# A nanobody against a Pontibacter cyclase, variant by variant

The starting design was a nanobody (VHH) that sat across a helical patch and a neighbouring strand of a cyclase from Pontibacter, mainly using its CDR2 and CDR3 loops. All structures and binding outcomes here were computed rather than measured.

Target sequence: MGYLLIRHEVNDFDHWKTAYNEHKGAREKAGLRDLYLLQNKYNHNEVVILFETENDHRAQDFIESEDLKKAMERAGVVGMPEIRMLEGESAHV

Starting design: QVQLQESGGGLVQPGGSLRLSCAASGFTFRKKFDYWVRQAPEKGLEWVSTILGGSSITYYADSVKGRFTVSRDNAKNTLYLQMNSLKPEDAAQYYCAKADDLTYPPSEEYRGQGTQVTVSS

Numbering runs sequentially along each chain, not by an antibody scheme. On the helical side, binder Lys32 lay against target Gln60, binder Leu52 against target Glu64, and binder Ile57 against target Glu66 and Lys69. Binder Trp47, Thr50, Tyr59 and Leu102 gathered around target Met80. Along the strand, binder Leu102 shared a backbone hydrogen bond with target Ile83, and binder Asp101 formed a salt bridge with target Arg84.

Each variant was made from the best binder so far, called the parent sequence, and compared with it.

## 1. Lys32→Asn/Ser55→Gly

Lys32, in the binder's CDR1, rested on target Gln60, while Ser55 in CDR2 only grazed target Glu64. Predicted binding strength for this variant seemed about level with the parent sequence, which was retained.

Neither new residue held a steady contact, suggesting that the lysine's packing contributed little in this setting.

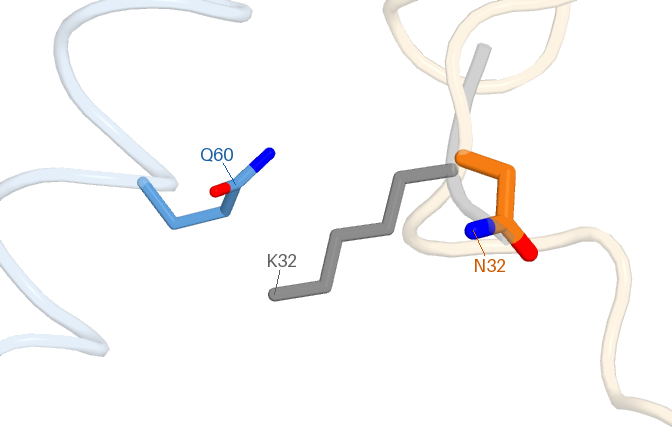
Lys32→Asn is shown beside target Gln60, with the old side chain gray, the new one orange and the target blue. Only one of the repeated predictions is pictured each time, with dashes for its possible hydrogen bonds; the discussion ignores those that don't recur across predictions.

## 2. Thr50→Val/Ile57→Gly/Tyr59→Asp

In the binder's CDR2, Thr50 touched target Met80, Ile57 met target Glu66 and Lys69, and Tyr59 spanned target Lys69, Met80 and Pro81. The prediction flagged a possible affinity loss, and the mutations were dropped.

The variant could not be placed reliably on the target. Removing two large packing side chains was a plausible cause, though the three changes could not be separated.

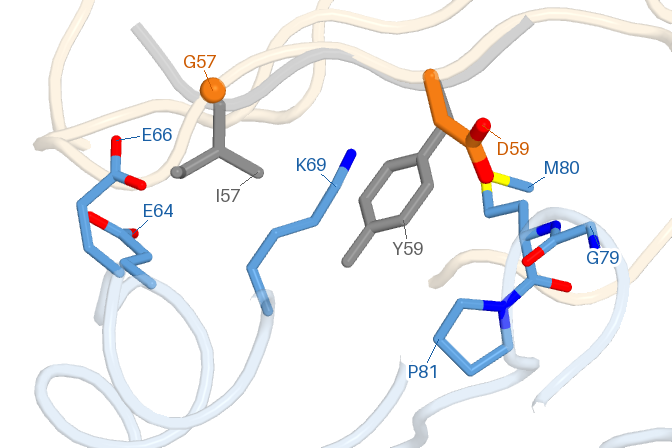
Tyr59→Asp and Ile57→Gly are overlaid on the parent's pose near target Glu66, Lys69, Met80 and Pro81.

## 3. Lys32→Glu/Ile57→His/Thr103→Lys

These mutations replaced the binder's lysine at target Gln60, isoleucine at target Glu66 and Lys69, and threonine at target Arg84. Together they were predicted to make a looser binder, so the parent sequence stayed.

No dependable binding geometry emerged. A lysine beside the target's arginine may have been repelled, as may a glutamate near its acidic helix.

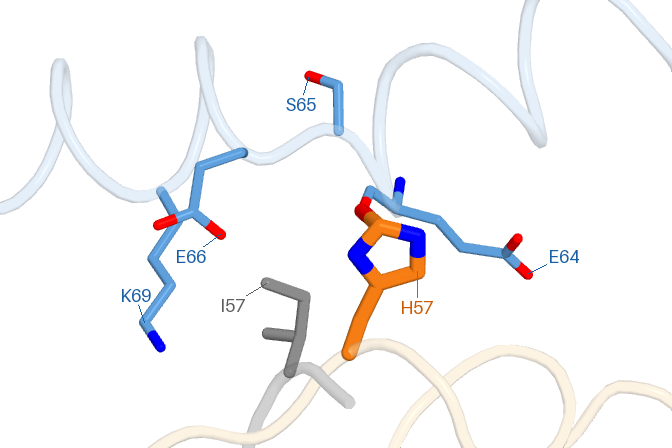
Ile57→His is shown with target Glu64, Ser65, Glu66 and Lys69.

## 4. Tyr35→Arg/Leu52→Gly/Ser56→Ala

Binder Leu52 leaned on target Glu64, while binder Tyr35 and Ser56 brushed target Met80 and Glu66, respectively. Computed binding after these mutations was weaker, and none was kept.

The new contacts were uncertain. Glycine may have left a gap against the helix, and arginine may have suited the nonpolar surroundings of target Met80 poorly.

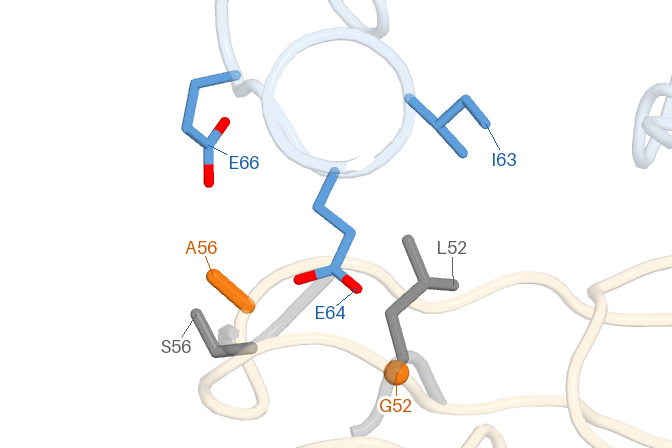
Leu52→Gly and Ser56→Ala are overlaid on the parent's pose near target Ile63, Glu64 and Glu66.

## 5. Gly54→His/Tyr59→Val

Binder Gly54 scarcely reached target Glu64, whereas binder Tyr59 covered target Lys69, Met80 and Pro81. With this pair, the binder's modelled hold loosened, and the parent sequence stood.

The complex had no trustworthy arrangement. Valine probably lacked the reach of the aromatic ring, although the histidine could also have contributed.

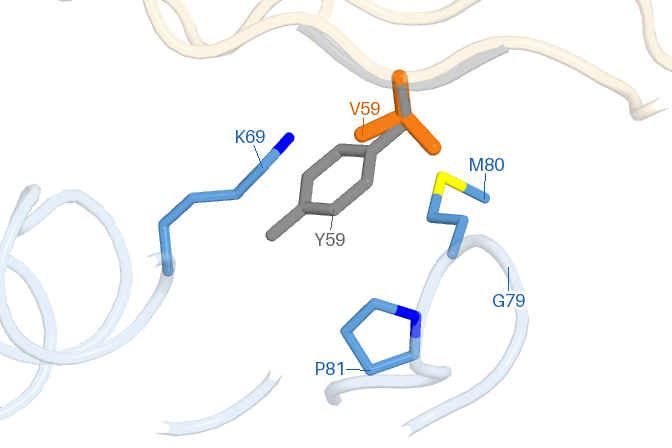
Tyr59→Val is overlaid on the parent's pose beside target Lys69, Gly79, Met80 and Pro81.

## 6. Gly54→Arg/Tyr104→Leu

Both original binder residues made only glancing contacts, Gly54 with target Glu64 and Tyr104, in CDR3, with target Met80 and Glu82. Predicted binding strength seemed higher, and this variant became the parent sequence.

Binder Arg54 formed salt bridges with target Asp61 and Glu64, and binder Leu104 settled against target Met80. The two acids lay about one helical turn apart, a spacing that suits arginine's broad, positively charged tip. Charge pairing, added nonpolar packing or both could explain the gain.

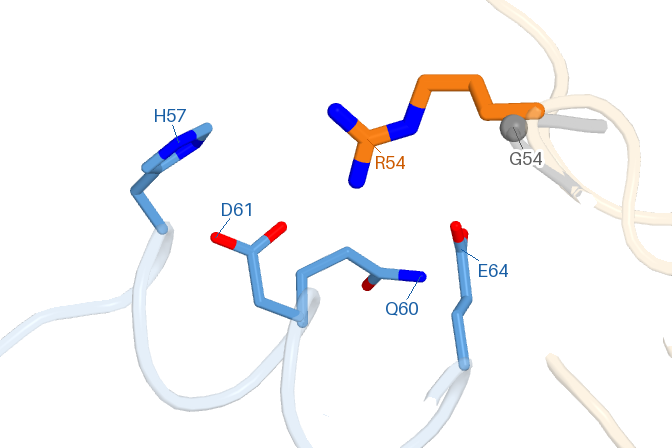
Gly54→Arg is shown with target His57, Gln60, Asp61 and Glu64.

## 7. Lys32→Asn/Arg54→Asn

Binder Lys32 lay against target Gln60, and binder Arg54 bridged target Asp61 and Glu64. The computed flag on this pair was a possible affinity loss, and it was set aside.

Both asparagines made only faint contacts. Binder Tyr59 also lost its packing against target Lys69, while binder Ser107 gained a hydrogen bond to target Arg84. Since Lys32→Asn had appeared in a neutral variant, the missing salt bridges were the likelier cause.

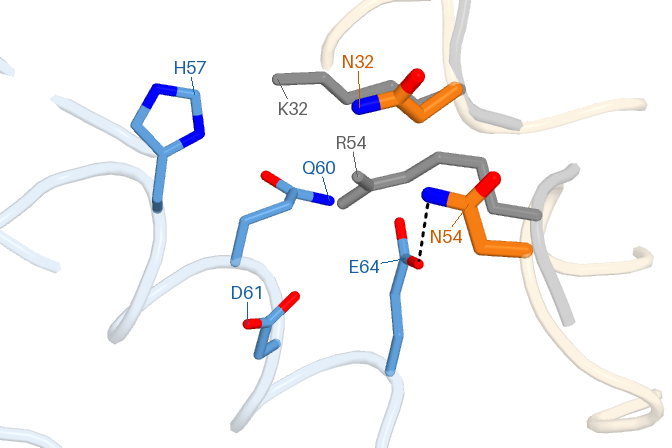
Arg54→Asn and Lys32→Asn are shown near target Gln60, Asp61 and Glu64.

## 8. Thr58→Asn/Leu104→Gly

Binder Thr58 made a backbone hydrogen bond to target Lys69, and binder Leu104 rested on target Met80. The mutations were predicted to make a far looser binder and were discarded.

No reliable placement was found. Because a backbone bond can survive a side-chain swap, suspicion fell on the glycine, which removed packing and may have made CDR3 floppier. Neither mutation was tested alone.

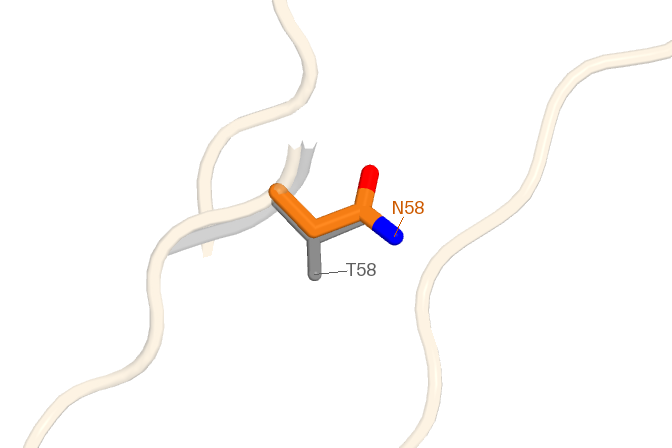
Thr58→Asn is shown with no target residue near enough to draw.

## 9. Tyr59→Arg

This single mutation replaced the binder ring lying across target Lys69, Met80 and Pro81. Predicted binding afterwards was much weaker, so tyrosine stayed.

The bound arrangement was unresolved, but here the loss traced to one position. Arginine probably reproduced the ring's packing poorly, and it would have brought positive charge near target Lys69.

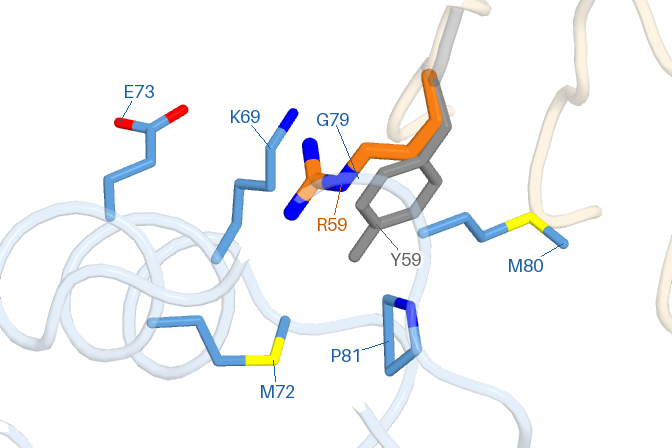
Tyr59→Arg is overlaid on the parent's pose near target Lys69, Met72, Met80 and Pro81.

## 10. Lys32→Asn/Arg54→Thr/Thr103→Tyr

In the binder, Lys32 touched target Gln60, Arg54 paired with target Asp61 and Glu64, and Thr103 met target Arg84. With these mutations, the computed hold loosened greatly, and the parent sequence remained.

The variant had no convincing position on the target. Threonine could not replace the salt bridges, but the drop exceeded that in variant 7, hinting at an extra cost from the threonine itself or the bulky tyrosine.

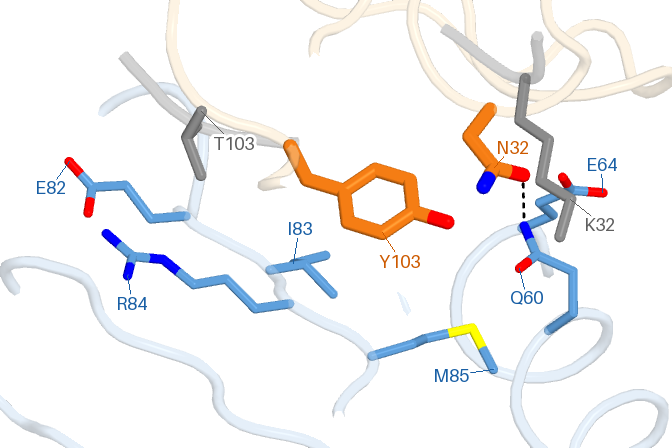
Thr103→Tyr and Lys32→Asn are shown with target residues including Gln60, Glu82 and Arg84.

## 11. Tyr59→Leu

A nonpolar, branched side chain replaced the binder's tyrosine at target Lys69, Met80 and Pro81. Predicted binding strength seemed far lower than for the parent sequence, and leucine was rejected.

Its contacts could not be established. Hydrophobicity alone was apparently insufficient, so the site may have needed tyrosine's length, flat face or hydroxyl.

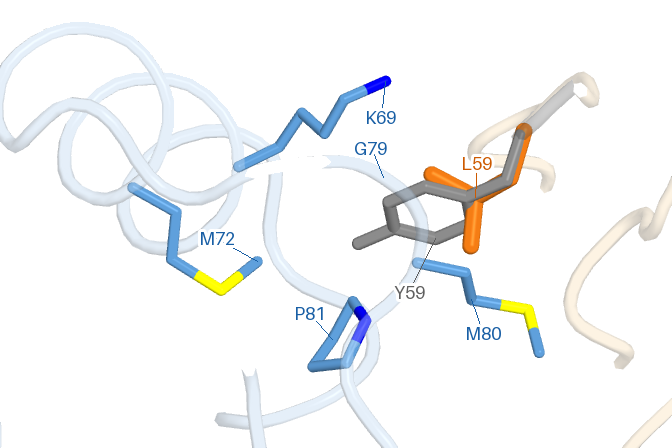
Tyr59→Leu is overlaid on the parent's pose beside target Lys69, Met72, Met80 and Pro81.

## 12. Phe33→Tyr

Phe33, in the binder's CDR1, lightly touched target Gln60 and Ile63. The prediction flagged a possible affinity gain, and the mutation entered the parent sequence.

Binder Tyr33 hydrogen-bonded to target Gln60. Binder Lys32 gained a hydrogen bond to the same glutamine, and binder Leu52 now reached target Ile63. The added hydroxyl probably gave a ring already near the helix a way to engage its polar surface.

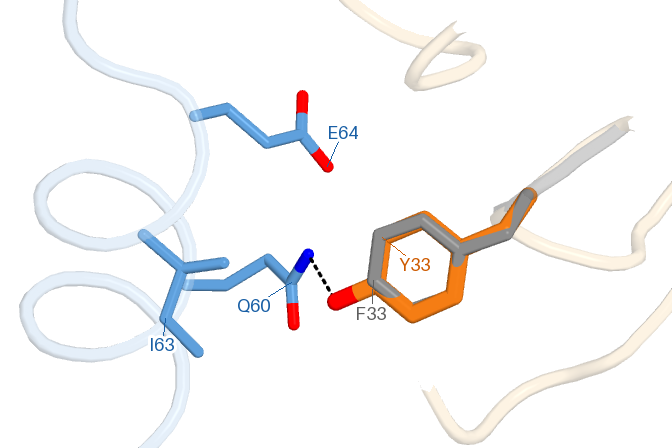
Phe33→Tyr is shown with target Gln60, Ile63 and Glu64.

## 13. Tyr59→Asp

A short acid replaced the binder's ring against target Lys69, Met80 and Pro81, this time without accompanying mutations. It was predicted to make a much looser binder and was not carried forward.

No credible complex emerged. Any attraction to target Lys69 apparently failed to repay the lost packing. With acidic, basic and aliphatic replacements all faring badly, loss of the tyrosine ring was the simplest shared explanation.

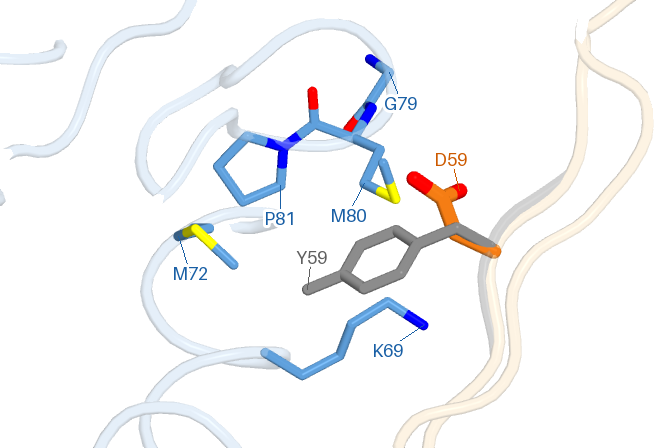
Tyr59→Asp is overlaid on the parent's pose near target Lys69, Met72, Met80 and Pro81.

## 14. Gly53→Pro/Ser55→Gly/Pro105→Asp

Binder Gly53 in CDR2 and Pro105 in CDR3 had no lasting target contact, and binder Ser55 skimmed target Glu64. Computed binding after these mutations was stronger, and all three joined the parent sequence.

Binder Pro53 nestled against target Glu64, while binder Gly55 still only skimmed it and binder Asp105 found no steady partner. Binder Arg54 added packing against target Asp61, binder Ile57 traded target Ser65 for Glu64, and binder Asp101 recovered the starting design's salt bridge with target Arg84. Binder Lys32 lost its packing and hydrogen bond with target Gln60.

A rigid proline near a flexible glycine may have fitted CDR2 more closely to the helix, but no single mutation could be credited.

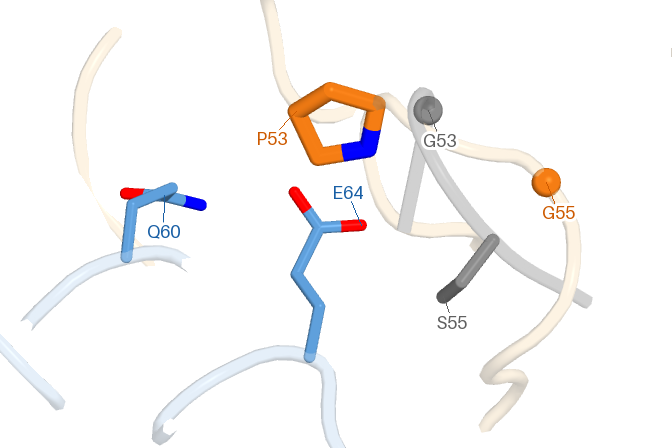
Gly53→Pro and Ser55→Gly are shown beside target Gln60 and Glu64.

## 15. Leu52→Phe/Ile57→Val

Binder Leu52 contacted target Ile63 and Glu64, and binder Ile57 lay along target Glu64, Glu66 and Lys69. With this pair, the predicted hold loosened, and neither mutation was kept.

Phenylalanine retained leucine's partners, but the shorter valine missed target Glu64. Binder Arg54 lost its packing against target Asp61 and its backbone hydrogen bond to target Glu64, and binder Leu104 lost packing against target Glu82. New contacts from binder Ser56 to target Glu66 and binder Tyr59 to target Gly79 apparently did not compensate.

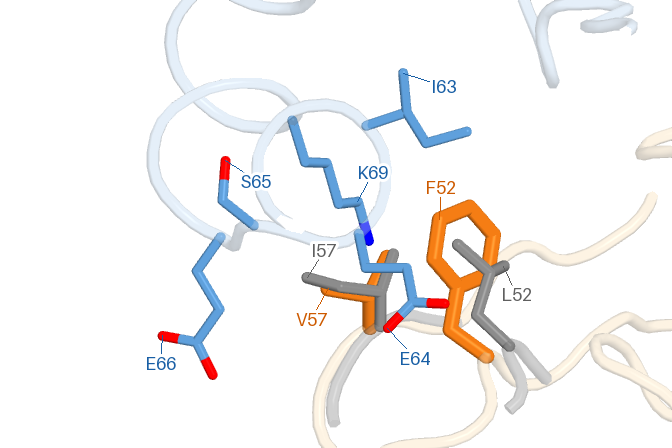
Ile57→Val and Leu52→Phe are shown with target Ile63, Glu64, Glu66 and Lys69.

## 16. Arg54→Asn/Ile57→Val/Asp101→Gly

Binder Arg54 lay against target Asp61 and Glu64, with a salt bridge to the former and a backbone hydrogen bond to the latter. Binder Ile57 touched target Glu64, Glu66 and Lys69, and binder Asp101 paired with target Arg84. Predicted binding strength for the variant seemed lower, so the parent sequence stayed.

Asparagine hydrogen-bonded to the backbone of target Glu64, valine no longer reached that residue, and glycine held no steady contact. Binder Leu52 also lost target Ile63. Binder Tyr33 gained a hydrogen bond to target Glu64, and binder Tyr35 and Trp47 gained packing against target Met80 and Gly79, respectively. The missing charge pairs probably outweighed these additions.

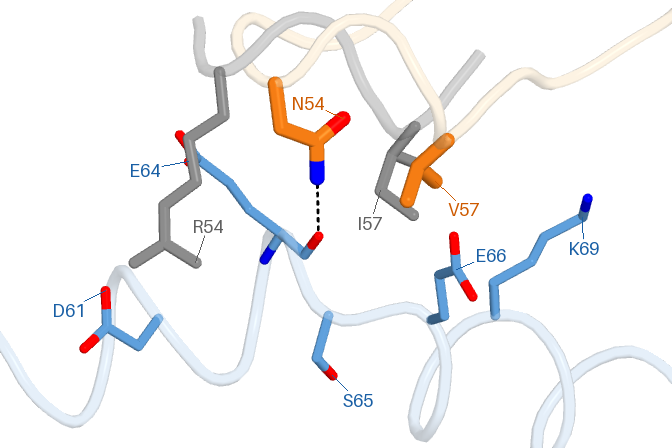
Ile57→Val and Arg54→Asn are shown near target Asp61, Glu64, Glu66 and Lys69.

## 17. Leu52→Phe

Only the binder's leucine against target Ile63 and Glu64 changed. The computation flagged a possible affinity loss, and leucine was retained.

Phenylalanine touched the same residues. Farther away, binder Tyr59 gained contact with target Gly79, and binder Leu104 lost a backbone hydrogen bond to target Glu82. The local contacts did not explain the result, though the larger ring may have shifted the binder's seating.

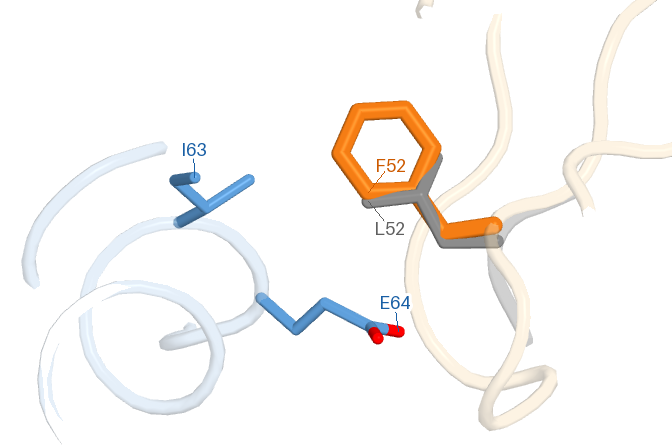
Leu52→Phe is shown beside target Ile63 and Glu64.

## 18. Pro53→Arg/Arg54→Asn/Asp101→Gly

In the binder, Pro53 rested on target Glu64, Arg54 engaged target Asp61 and Glu64, and Asp101 paired with target Arg84. The mutations were predicted to make a far looser binder and were dropped.

Binder Arg53 packed against target Glu64 and formed a salt bridge with it, but the asparagine hardly reached that residue and the glycine had no stable partner. Binder Leu52, Ile57 and Leu102 lost packing against target Ile63, Glu64 and Pro81, respectively. An arginine one position earlier apparently could not make up for the original charge pairs and the proline's constraint on the loop.

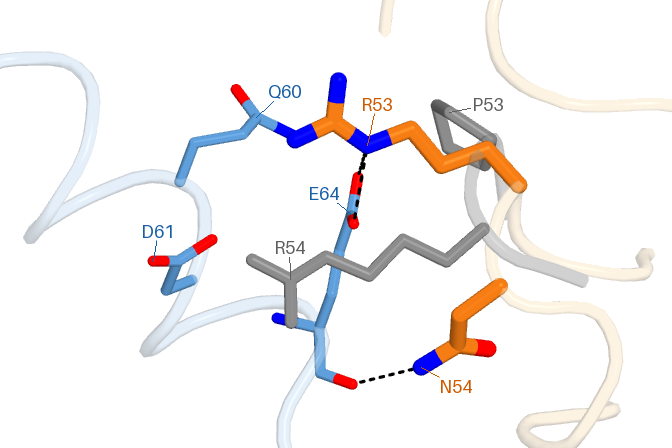
Arg54→Asn and Pro53→Arg are shown with target Gln60, Asp61 and Glu64.

## The final design and what the target wants

The best design was variant 14, predicted to bind far better than the start, with a confidently modelled interface. It carried Phe33→Tyr/Gly53→Pro/Gly54→Arg/Ser55→Gly/Tyr104→Leu/Pro105→Asp.

Final design: QVQLQESGGGLVQPGGSLRLSCAASGFTFRKKYDYWVRQAPEKGLEWVSTILPRGSITYYADSVKGRFTVSRDNAKNTLYLQMNSLKPEDAAQYYCAKADDLTLDPSEEYRGQGTQVTVSS

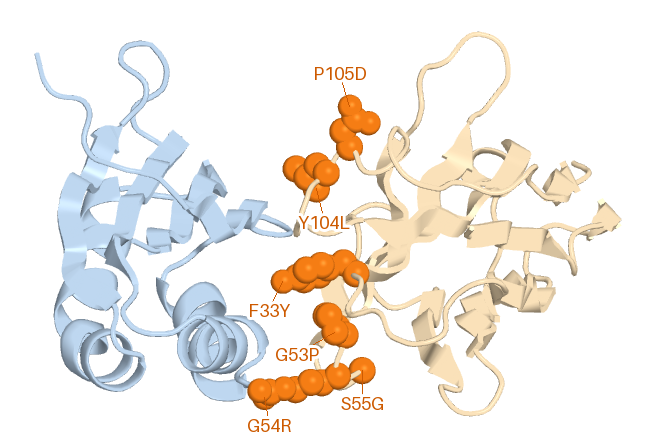
The final complex is shown with the target pale blue, the binder pale orange and the side chains that differ from the start as orange spheres.

At the target's helical patch, the predictions favored polar partners backed by close packing: binder Tyr33 to hydrogen-bond with target Gln60, binder Arg54 to meet target Asp61 and Glu64, and binder Leu52, Pro53 and Ile57 to fit around target Glu64.

Around target Met80, they favored a largely nonpolar cluster of binder Trp47, Thr50, Tyr59, Leu102 and Leu104. Backbone hydrogen bonds tied binder Thr58, Leu102 and Leu104 to target Lys69, Ile83 and Glu82, respectively, and an acid at binder position 101 complemented target Arg84.

Single mutations gave the clearest evidence, supporting tyrosine at binder positions 33 and 59 and leucine over phenylalanine at 52. The other preferences rested on grouped mutations or modelled contacts alone. Overall, the predictions favored binders that avoided replacing Tyr59, enlarging Leu52, stripping packing side chains down to glycine, or removing the charges at positions 54 and 101.